# Fitting a nanobody to the BRCT domain of a DNA ligase

A surface made largely of alanines, leucines and other nonpolar residues offers a binder few polar side chains to pair with. The chemical problem is to cover it closely without stripping water from polar groups that then find no partner. That was the situation at this site, a patch of helices and loops with one arginine, on the BRCT domain of DNA ligase from Nitratidesulfovibrio vulgaris.

Target sequence: AIVLPLQGLKVLFTGSLTRVGRTEAEDMARAAGANIASSVTKSLDLLVVGGKPGSKLEKARKLGIRVMEEADFFAMLASGVASVDASEAV

Starting nanobody: QVQLVESGGGLVQPGGSLRLSCAASGFTIDKYLMTWVRQAPGKGPEWIAVIYPNGLEDRTDSTKGRFTISRDNAKNTLYLQMTSLKPEDTALYYCAKVDFSRGRSYYRGPGTQVTVSS

Here is the predicted structure of the unmutated complex.
């Protein structure tokens, strides 16, 4: 079985996203195996930040939560696709 | 019946240019995150560039701006414009559709070989 790139991870988006809309970003993260969190707590695995992130970024840093910029998040998804050698296209 | 077929590779001299094509069928490319990946002999896959449904793009820093992803929605075709090619760009290049549905991590084609040699 193929392990999805974000399998079981709790992910939260904050700030202004420019690559895709917030709902689309959350849908992509869910499709990649993630659960979308509603707040920054110690159990949060990843905070993805767009422009002008507010207090959630500060809180994540204080709690030692992994933080990722929007562009880096999507690059990671693209890299995770590349690192999974399960060719389904013919 | 998702299918991706890459073309446009070949042998090219250092400093040269190539445009790779990825013809897609079974889905509409502007609805998905589409990407180019390469794999050089003895190395793992390396992500090159991504284009988003809204047309924005991001590229890996490692190619230092020499490669540009684009698409032609009317032809359902993805492109990678490569310039100032170097021997270290020698690799098998694939396009991929990022899609995690149905237990799959992505769809990709068989790739097209790019060889940069004097």
């Amino acid at each position: 079985a193929i392990v999805l790139p974000l399998q079981g991870l709790k992910v939260l988006f904050t700030g202004s996203l420019t690559r895709v809309g917030r709902t689309e970003a959350e849908d992509m993260a869910r499709a990649a195996g993630a659960n979308i969190a509603s707040s920054v707590t110690k159990s949060l695995d990843l905070l993805v930040v767009g422009g002008k992130p507010g207090s959630k970024l500060e809180k994540a840093r204080k709690l030692g939560i992994r933080v990722m910029e929007e562009a880096d998040f999507f690059a990671m998804l693209a890299s995770g696709v590349a690192s999974v050698d399960a060719s389904e296209a013919v | 019946q998702v299918q991706l077929v890459e073309s446009g590779g070949g042998l090219v001299q250092p400093g040269g240019s190539l445009r790779l094509s990825c013809a897609a069928s079974g889905f509409t490319i502007d609805k998905y995150l589409m990407t180019w990946v390469r794999q050089a002999p003895g190395k793992g896959p390396e992500w090159i560039a991504v284009i988003y449904p809204n047309g924005l793009e991001d590229r890996t820093d490692s190619t230092k701006g020499r490669f540009t992803i684009s698409r032609d929605n009317a032809k359902n075709t993805l492109y990678l414009q490569m310039t100032s090619l170097k021997p270290e760009d020698t690799a098998l290049y694939y396009c991929a559709k990022v899609d995690f549905s149905r237990g799959r991590s992505y769809y990709r084609g068989p790739g097209t070989q790019v060889t940069v040699s004097s």

All structures were computer models, and every effect on binding was predicted from them rather than measured. Numbering runs sequentially along each chain, not by an antibody scheme, and residues belong to the nanobody unless marked as the target's. Each step was compared with the incumbent, the best design up to that point.

## Step 1: Y52→F + S105→R

Y52 in CDR2 lay against target R19 and F74, while S105 in CDR3 had no lasting contact. The pair was predicted to destabilize the complex, so the starting design stayed. The variant could not be placed reliably on the target, leaving it unclear whether the lost hydroxyl or the added charge was responsible.

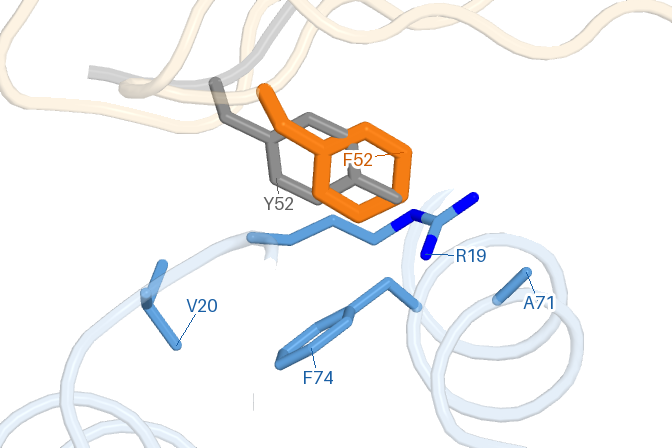
Y52→F near target R19 and F74, with the old side chain in gray, the new one in orange and target residues in blue. Throughout, dashed lines are the polar contacts of just the one model drawn; some don't hold up in repeat predictions, and the text doesn't count them.

## Step 2: R104→Y + S105→Y

In CDR3, R104 only grazed target I2 and L4, and S105 had no regular partner. Together these substitutions were predicted to stabilize the complex greatly, and the variant became the incumbent.

In a shifted pose, Y104 nestled against target L4, P5, A32 and L77. It also hydrogen-bonded to the backbone of target L77, and its own backbone paired with that of target A31. Elsewhere, F100 traded target P5 and A32 for M28, D58 reached target A71, and Y106 bonded to the backbone of target A78. Y105 found no steady partner, which made Y104 the likelier contributor, although the two substitutions were not separated.

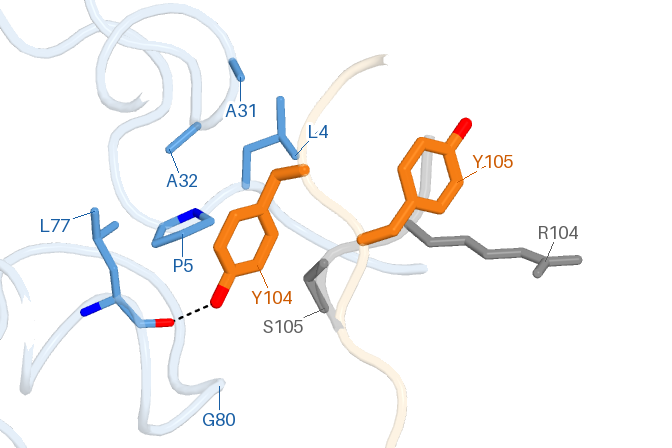
R104→Y + S105→Y near target L4, P5, A31, A32 and L77, with the old binder laid onto the new pose.

## Step 3: Y106→F

Y106 in CDR3 rested on target A78, S79 and G80 and hydrogen-bonded to the backbone of the first two. Removing its hydroxyl was predicted to stabilize the complex, and F106 joined Y104 and Y105 in the incumbent.

The ring still covered target S79 and G80, and T35 gained a hydrogen bond to the backbone of target A78. Perhaps threonine served that backbone better than the tyrosine had.

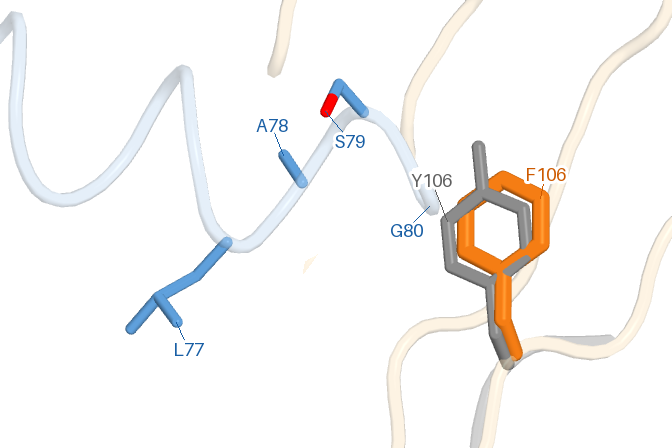
Y106→F beside target A78, S79 and G80.

## Step 4: F100→I + G103→K

Within CDR3, F100 contacted target M28, A31 and L77, and G103 just brushed target A31. A large destabilization was predicted, and neither substitution was kept.

I100 reached only target M28, K103 leaned on target L4, and L56 lost target T18. Isoleucine probably could not span what the ring had covered, but replacing a flexible glycine may also have strained the loop.

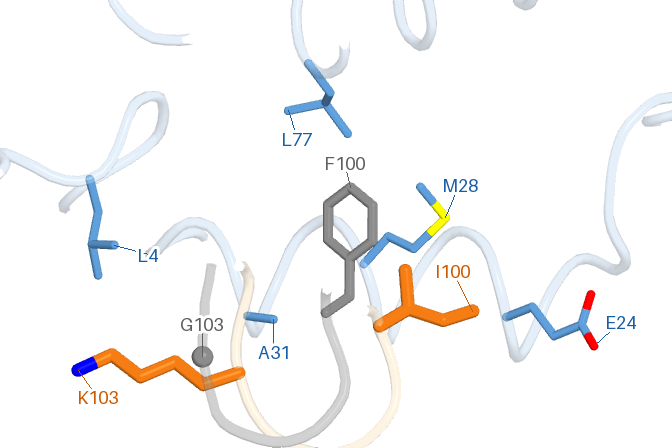
F100→I + G103→K with target L4, M28, A31 and L77.

## Step 5: T35→D

T35 in CDR1 touched target A78 and bonded to its backbone. Aspartate here was predicted to destabilize the complex severely. No trustworthy pose emerged, but a carboxylate would plausibly be costly to bury and could not donate a hydrogen bond as threonine can.

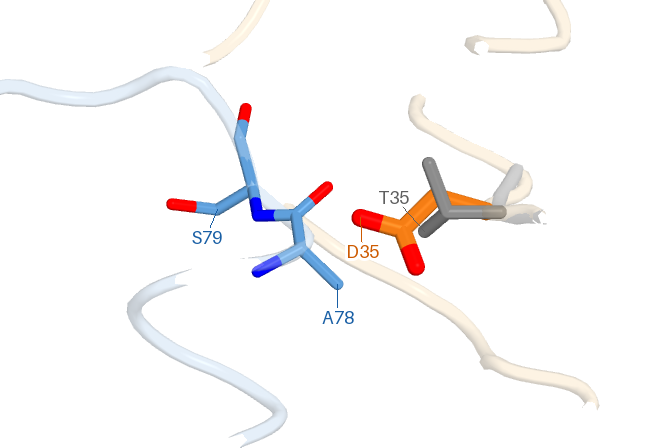
T35→D near target A78 and S79, with the variant laid onto the earlier pose.

## Step 6: N54→R + F106→N

N54 in CDR2 hydrogen-bonded to the backbone of target T18 and R19, while F106 covered target S79 and G80. The predicted complex was far less stable with these substitutions.

R54 kept only the bond to target T18 and lay against target R19 and V20, while N106 touched only target G80. The pose moved, and target A78 lost its bond to T35 and its packing with W47 and V50. Either substitution could have caused this loosening.

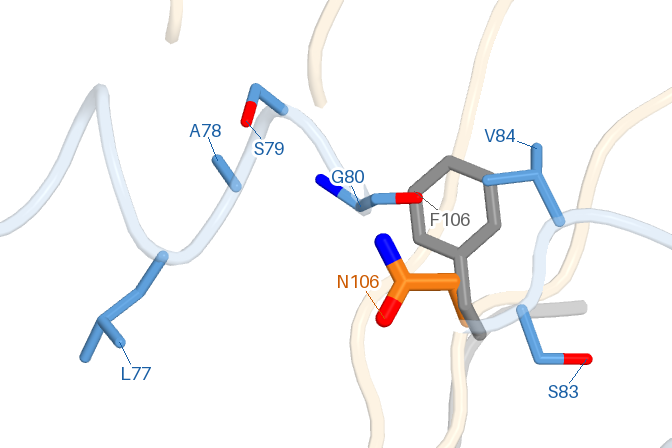
F106→N near target A78, S79 and G80.

## Step 7: F106→E

This step replaced only the ring over target S79 and G80. The substitution was predicted to destabilize the complex strongly.

E106 made no lasting contact, and the nanobody shifted. V98 gained target V81 and F100 swapped target M28 for P5 and A32, but the T35 hydrogen bond and the L56 contact with target T18 disappeared. The glutamate probably preferred water to this uncharged stretch.

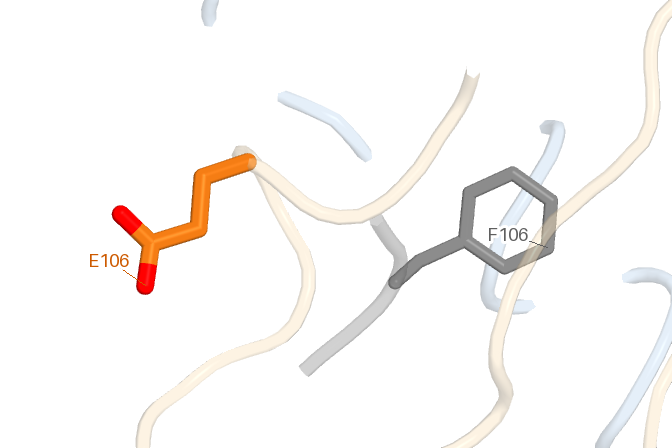
F106→E, with the old binder laid onto the new pose.

## Step 8: Y52→L + Y104→D

Y52 sat against target R19 and F74, and Y104 occupied the patch around target L4, P5, A32 and L77. Replacing both brought a large predicted destabilization. With no dependable pose, the cause was uncertain, though two rings were gone and a charge had been placed where nonpolar contacts used to be.

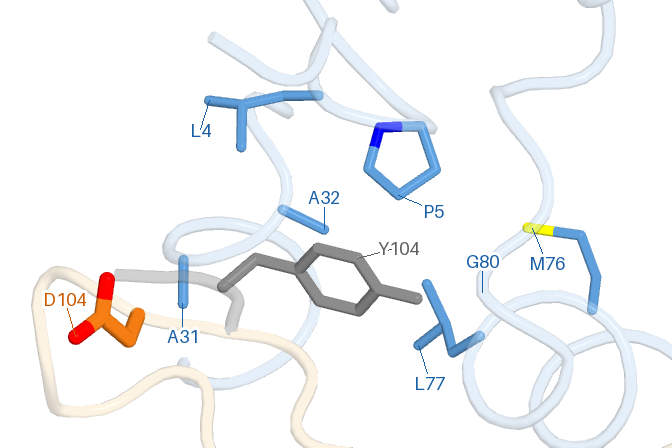
Y104→D near target L4, P5, A32 and L77, with the variant laid onto the earlier pose.

## Step 9: Y104→F

Besides its ring contacts, Y104 had hydrogen bonds to the backbone of target A31 and L77. Phenylalanine was predicted to destabilize the complex greatly.

F104 packed against the same four target residues, but both bonds vanished, the pose shifted and T35 stopped packing against target A78. The hydroxyl apparently held the ring in a position that also let the backbones pair. The same chemical change had been favored at position 106, so a hydroxyl's value depended on its surroundings.

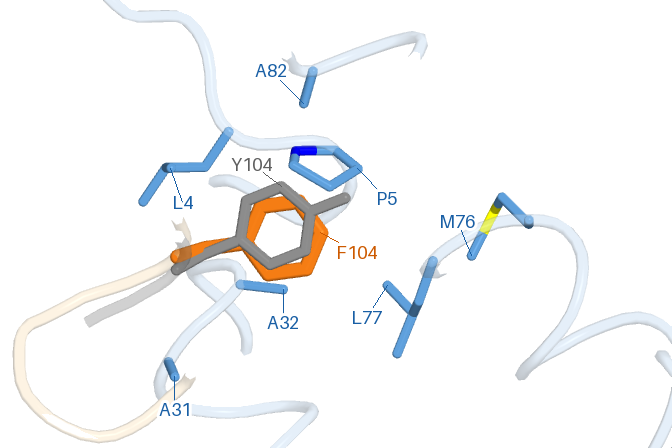
Y104→F among target L4, P5, A31, A32 and L77.

## Step 10: T35→F

The small T35 both touched and hydrogen-bonded to target A78. With a ring in its place, the complex was predicted to be much less stable.

F35 still touched target A78 but made no bond. The displaced nanobody picked up contacts with target F74, G80 and A82, while losing W47 on target S79, V50 on target A78 and the pairing of Y104 with target A31. The ring was probably too bulky.

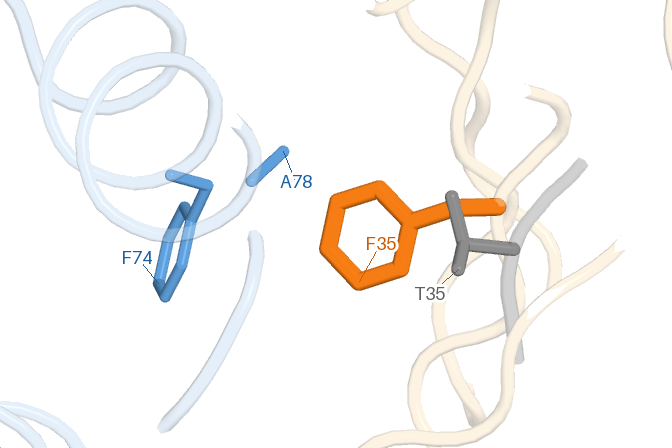
T35→F beside target F74 and A78.

## Step 11: D58→E

D58 in CDR2 formed a salt bridge with target R19 and touched target A71. Lengthening it by one methylene was predicted to destabilize the complex sharply. E58 retained both interactions, so the contacts did not explain the result.

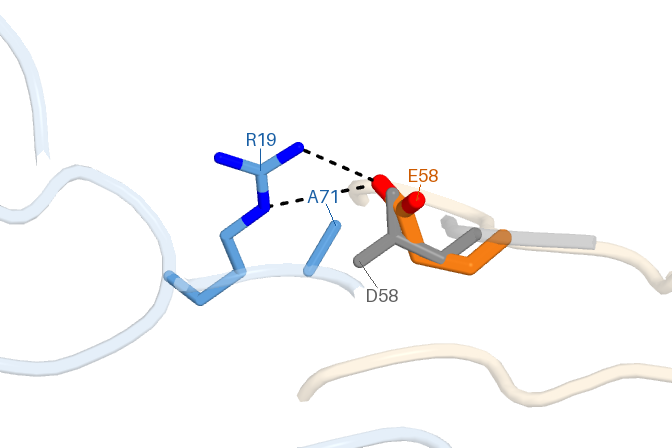
D58→E with target R19 and A71.

## Step 12: Y52→E + F100→I

Y52 covered target R19 and F74, and F100 spanned target M28, A31 and L77. The prediction was a major destabilization, and the variant had no reliable pose. Any attraction between glutamate and target R19 seemingly failed to offset the loss of two rings, whose separate costs were unknown.

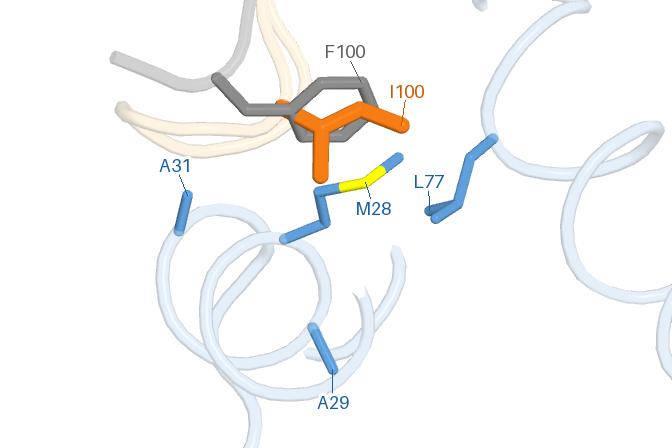
F100→I near target M28, A31 and L77, with the variant laid onto the earlier pose.

## Step 13: N54→H

N54 bridged the backbone of target T18 and R19. Histidine was predicted to destabilize the complex substantially.

H54 touched target R19 and bonded to its backbone, but lost target T18. Like arginine in step 6, it kept just one of the two bonds, suggesting that the compact amide had the geometry to make both.

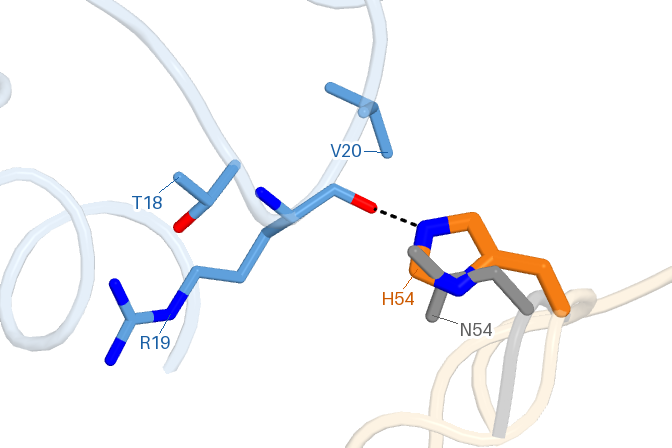
N54→H beside target T18, R19 and V20.

## Step 14: Y52→H

Here the tyrosine against target R19 and F74 gave way to a smaller, more polar ring. A far less stable complex was predicted. The variant could not be positioned with confidence, so poorer coverage of those residues was only a possible reason.

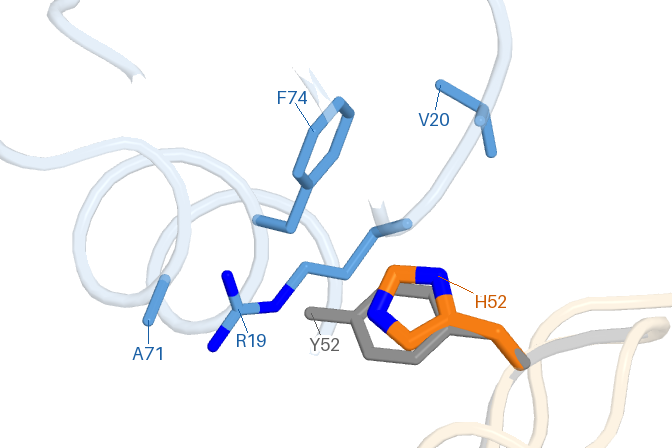
Y52→H near target R19 and F74, with the variant laid onto the earlier pose.

## Step 15: F106→S

F106 lay across target S79 and G80. Serine was predicted to destabilize the complex heavily.

S106 touched target V81 instead, and the altered pose lacked the bonds from T35 to target A78 and from Y104 to target A31. Taken with the asparagine and glutamate variants, this suggested that a ring here braced the wider interface.

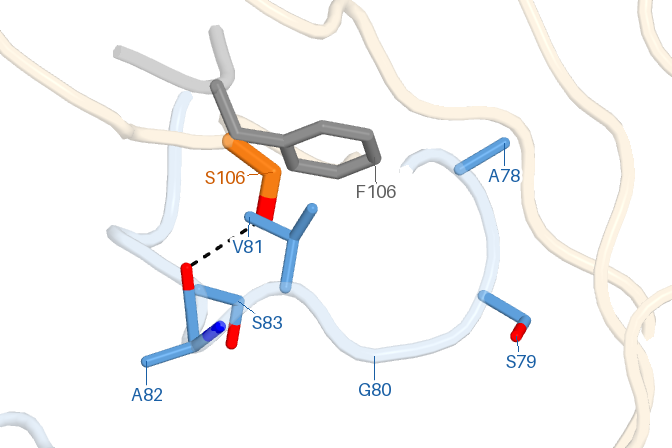
F106→S near target S79, G80 and V81.

## Step 16: Y52→V

Y52, the partner of target R19 and F74, was exchanged for a short, branched side chain. This was predicted to destabilize the complex by a wide margin.

V52 still reached both residues, but the pose changed. L33 gained target A78, and T35 and V37 gained target V81, at the expense of the T35 hydrogen bond, L56 on target T18 and F106 on target S79. The nanobody may have moved to make up for valine's shorter reach.

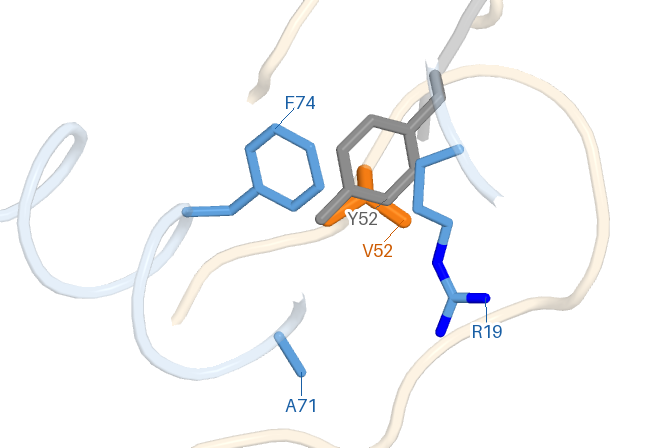
Y52→V with target R19, A71 and F74.

## The resulting design and the target's preferences

The best design was the incumbent from step 3, carrying R104→Y + S105→Y + Y106→F. Its interface was modelled with confidence, and its complex was predicted to be far more stable than the starting one.

Final nanobody: QVQLVESGGGLVQPGGSLRLSCAASGFTIDKYLMTWVRQAPGKGPEWIAVIYPNGLEDRTDSTKGRFTISRDNAKNTLYLQMTSLKPEDTALYYCAKVDFSRGYYFYRGPGTQVTVSS

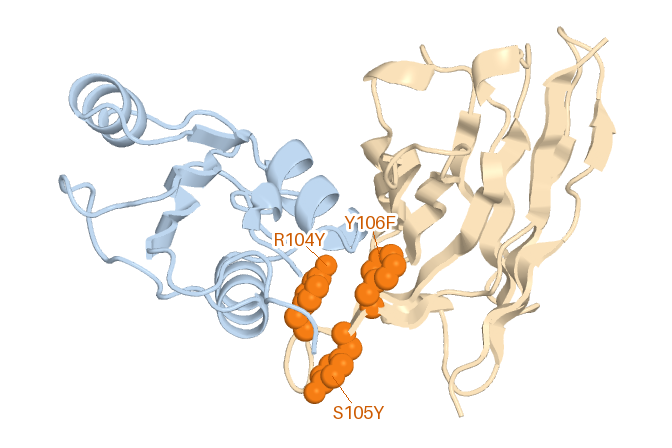
The whole final complex, with the target in pale blue, the binder in pale orange and the side chains from R104→Y + S105→Y + Y106→F as orange spheres.

The predictions favored aromatic packing combined with hydrogen bonds to the target's backbone. In CDR3, that meant tyrosine at 104, with both ring and hydroxyl, and phenylalanine at 106 over target S79 and G80. F100 also appeared useful, though it was never changed alone, and Y105 had no demonstrated role.

Around target A78, the preference was for a small hydrogen-bonding threonine at 35, with W47, V50 and V98 supplying further packing. Around target R19, it was for tyrosine at 52, asparagine at 54 and aspartate at 58.

The predictions argued against charge or bulk at 35 and against smaller or charged replacements for the interface rings. They also warned against assuming that conservative substitutions are safe: Y104→F and D58→E each kept their packing partners and still carried a large predicted cost.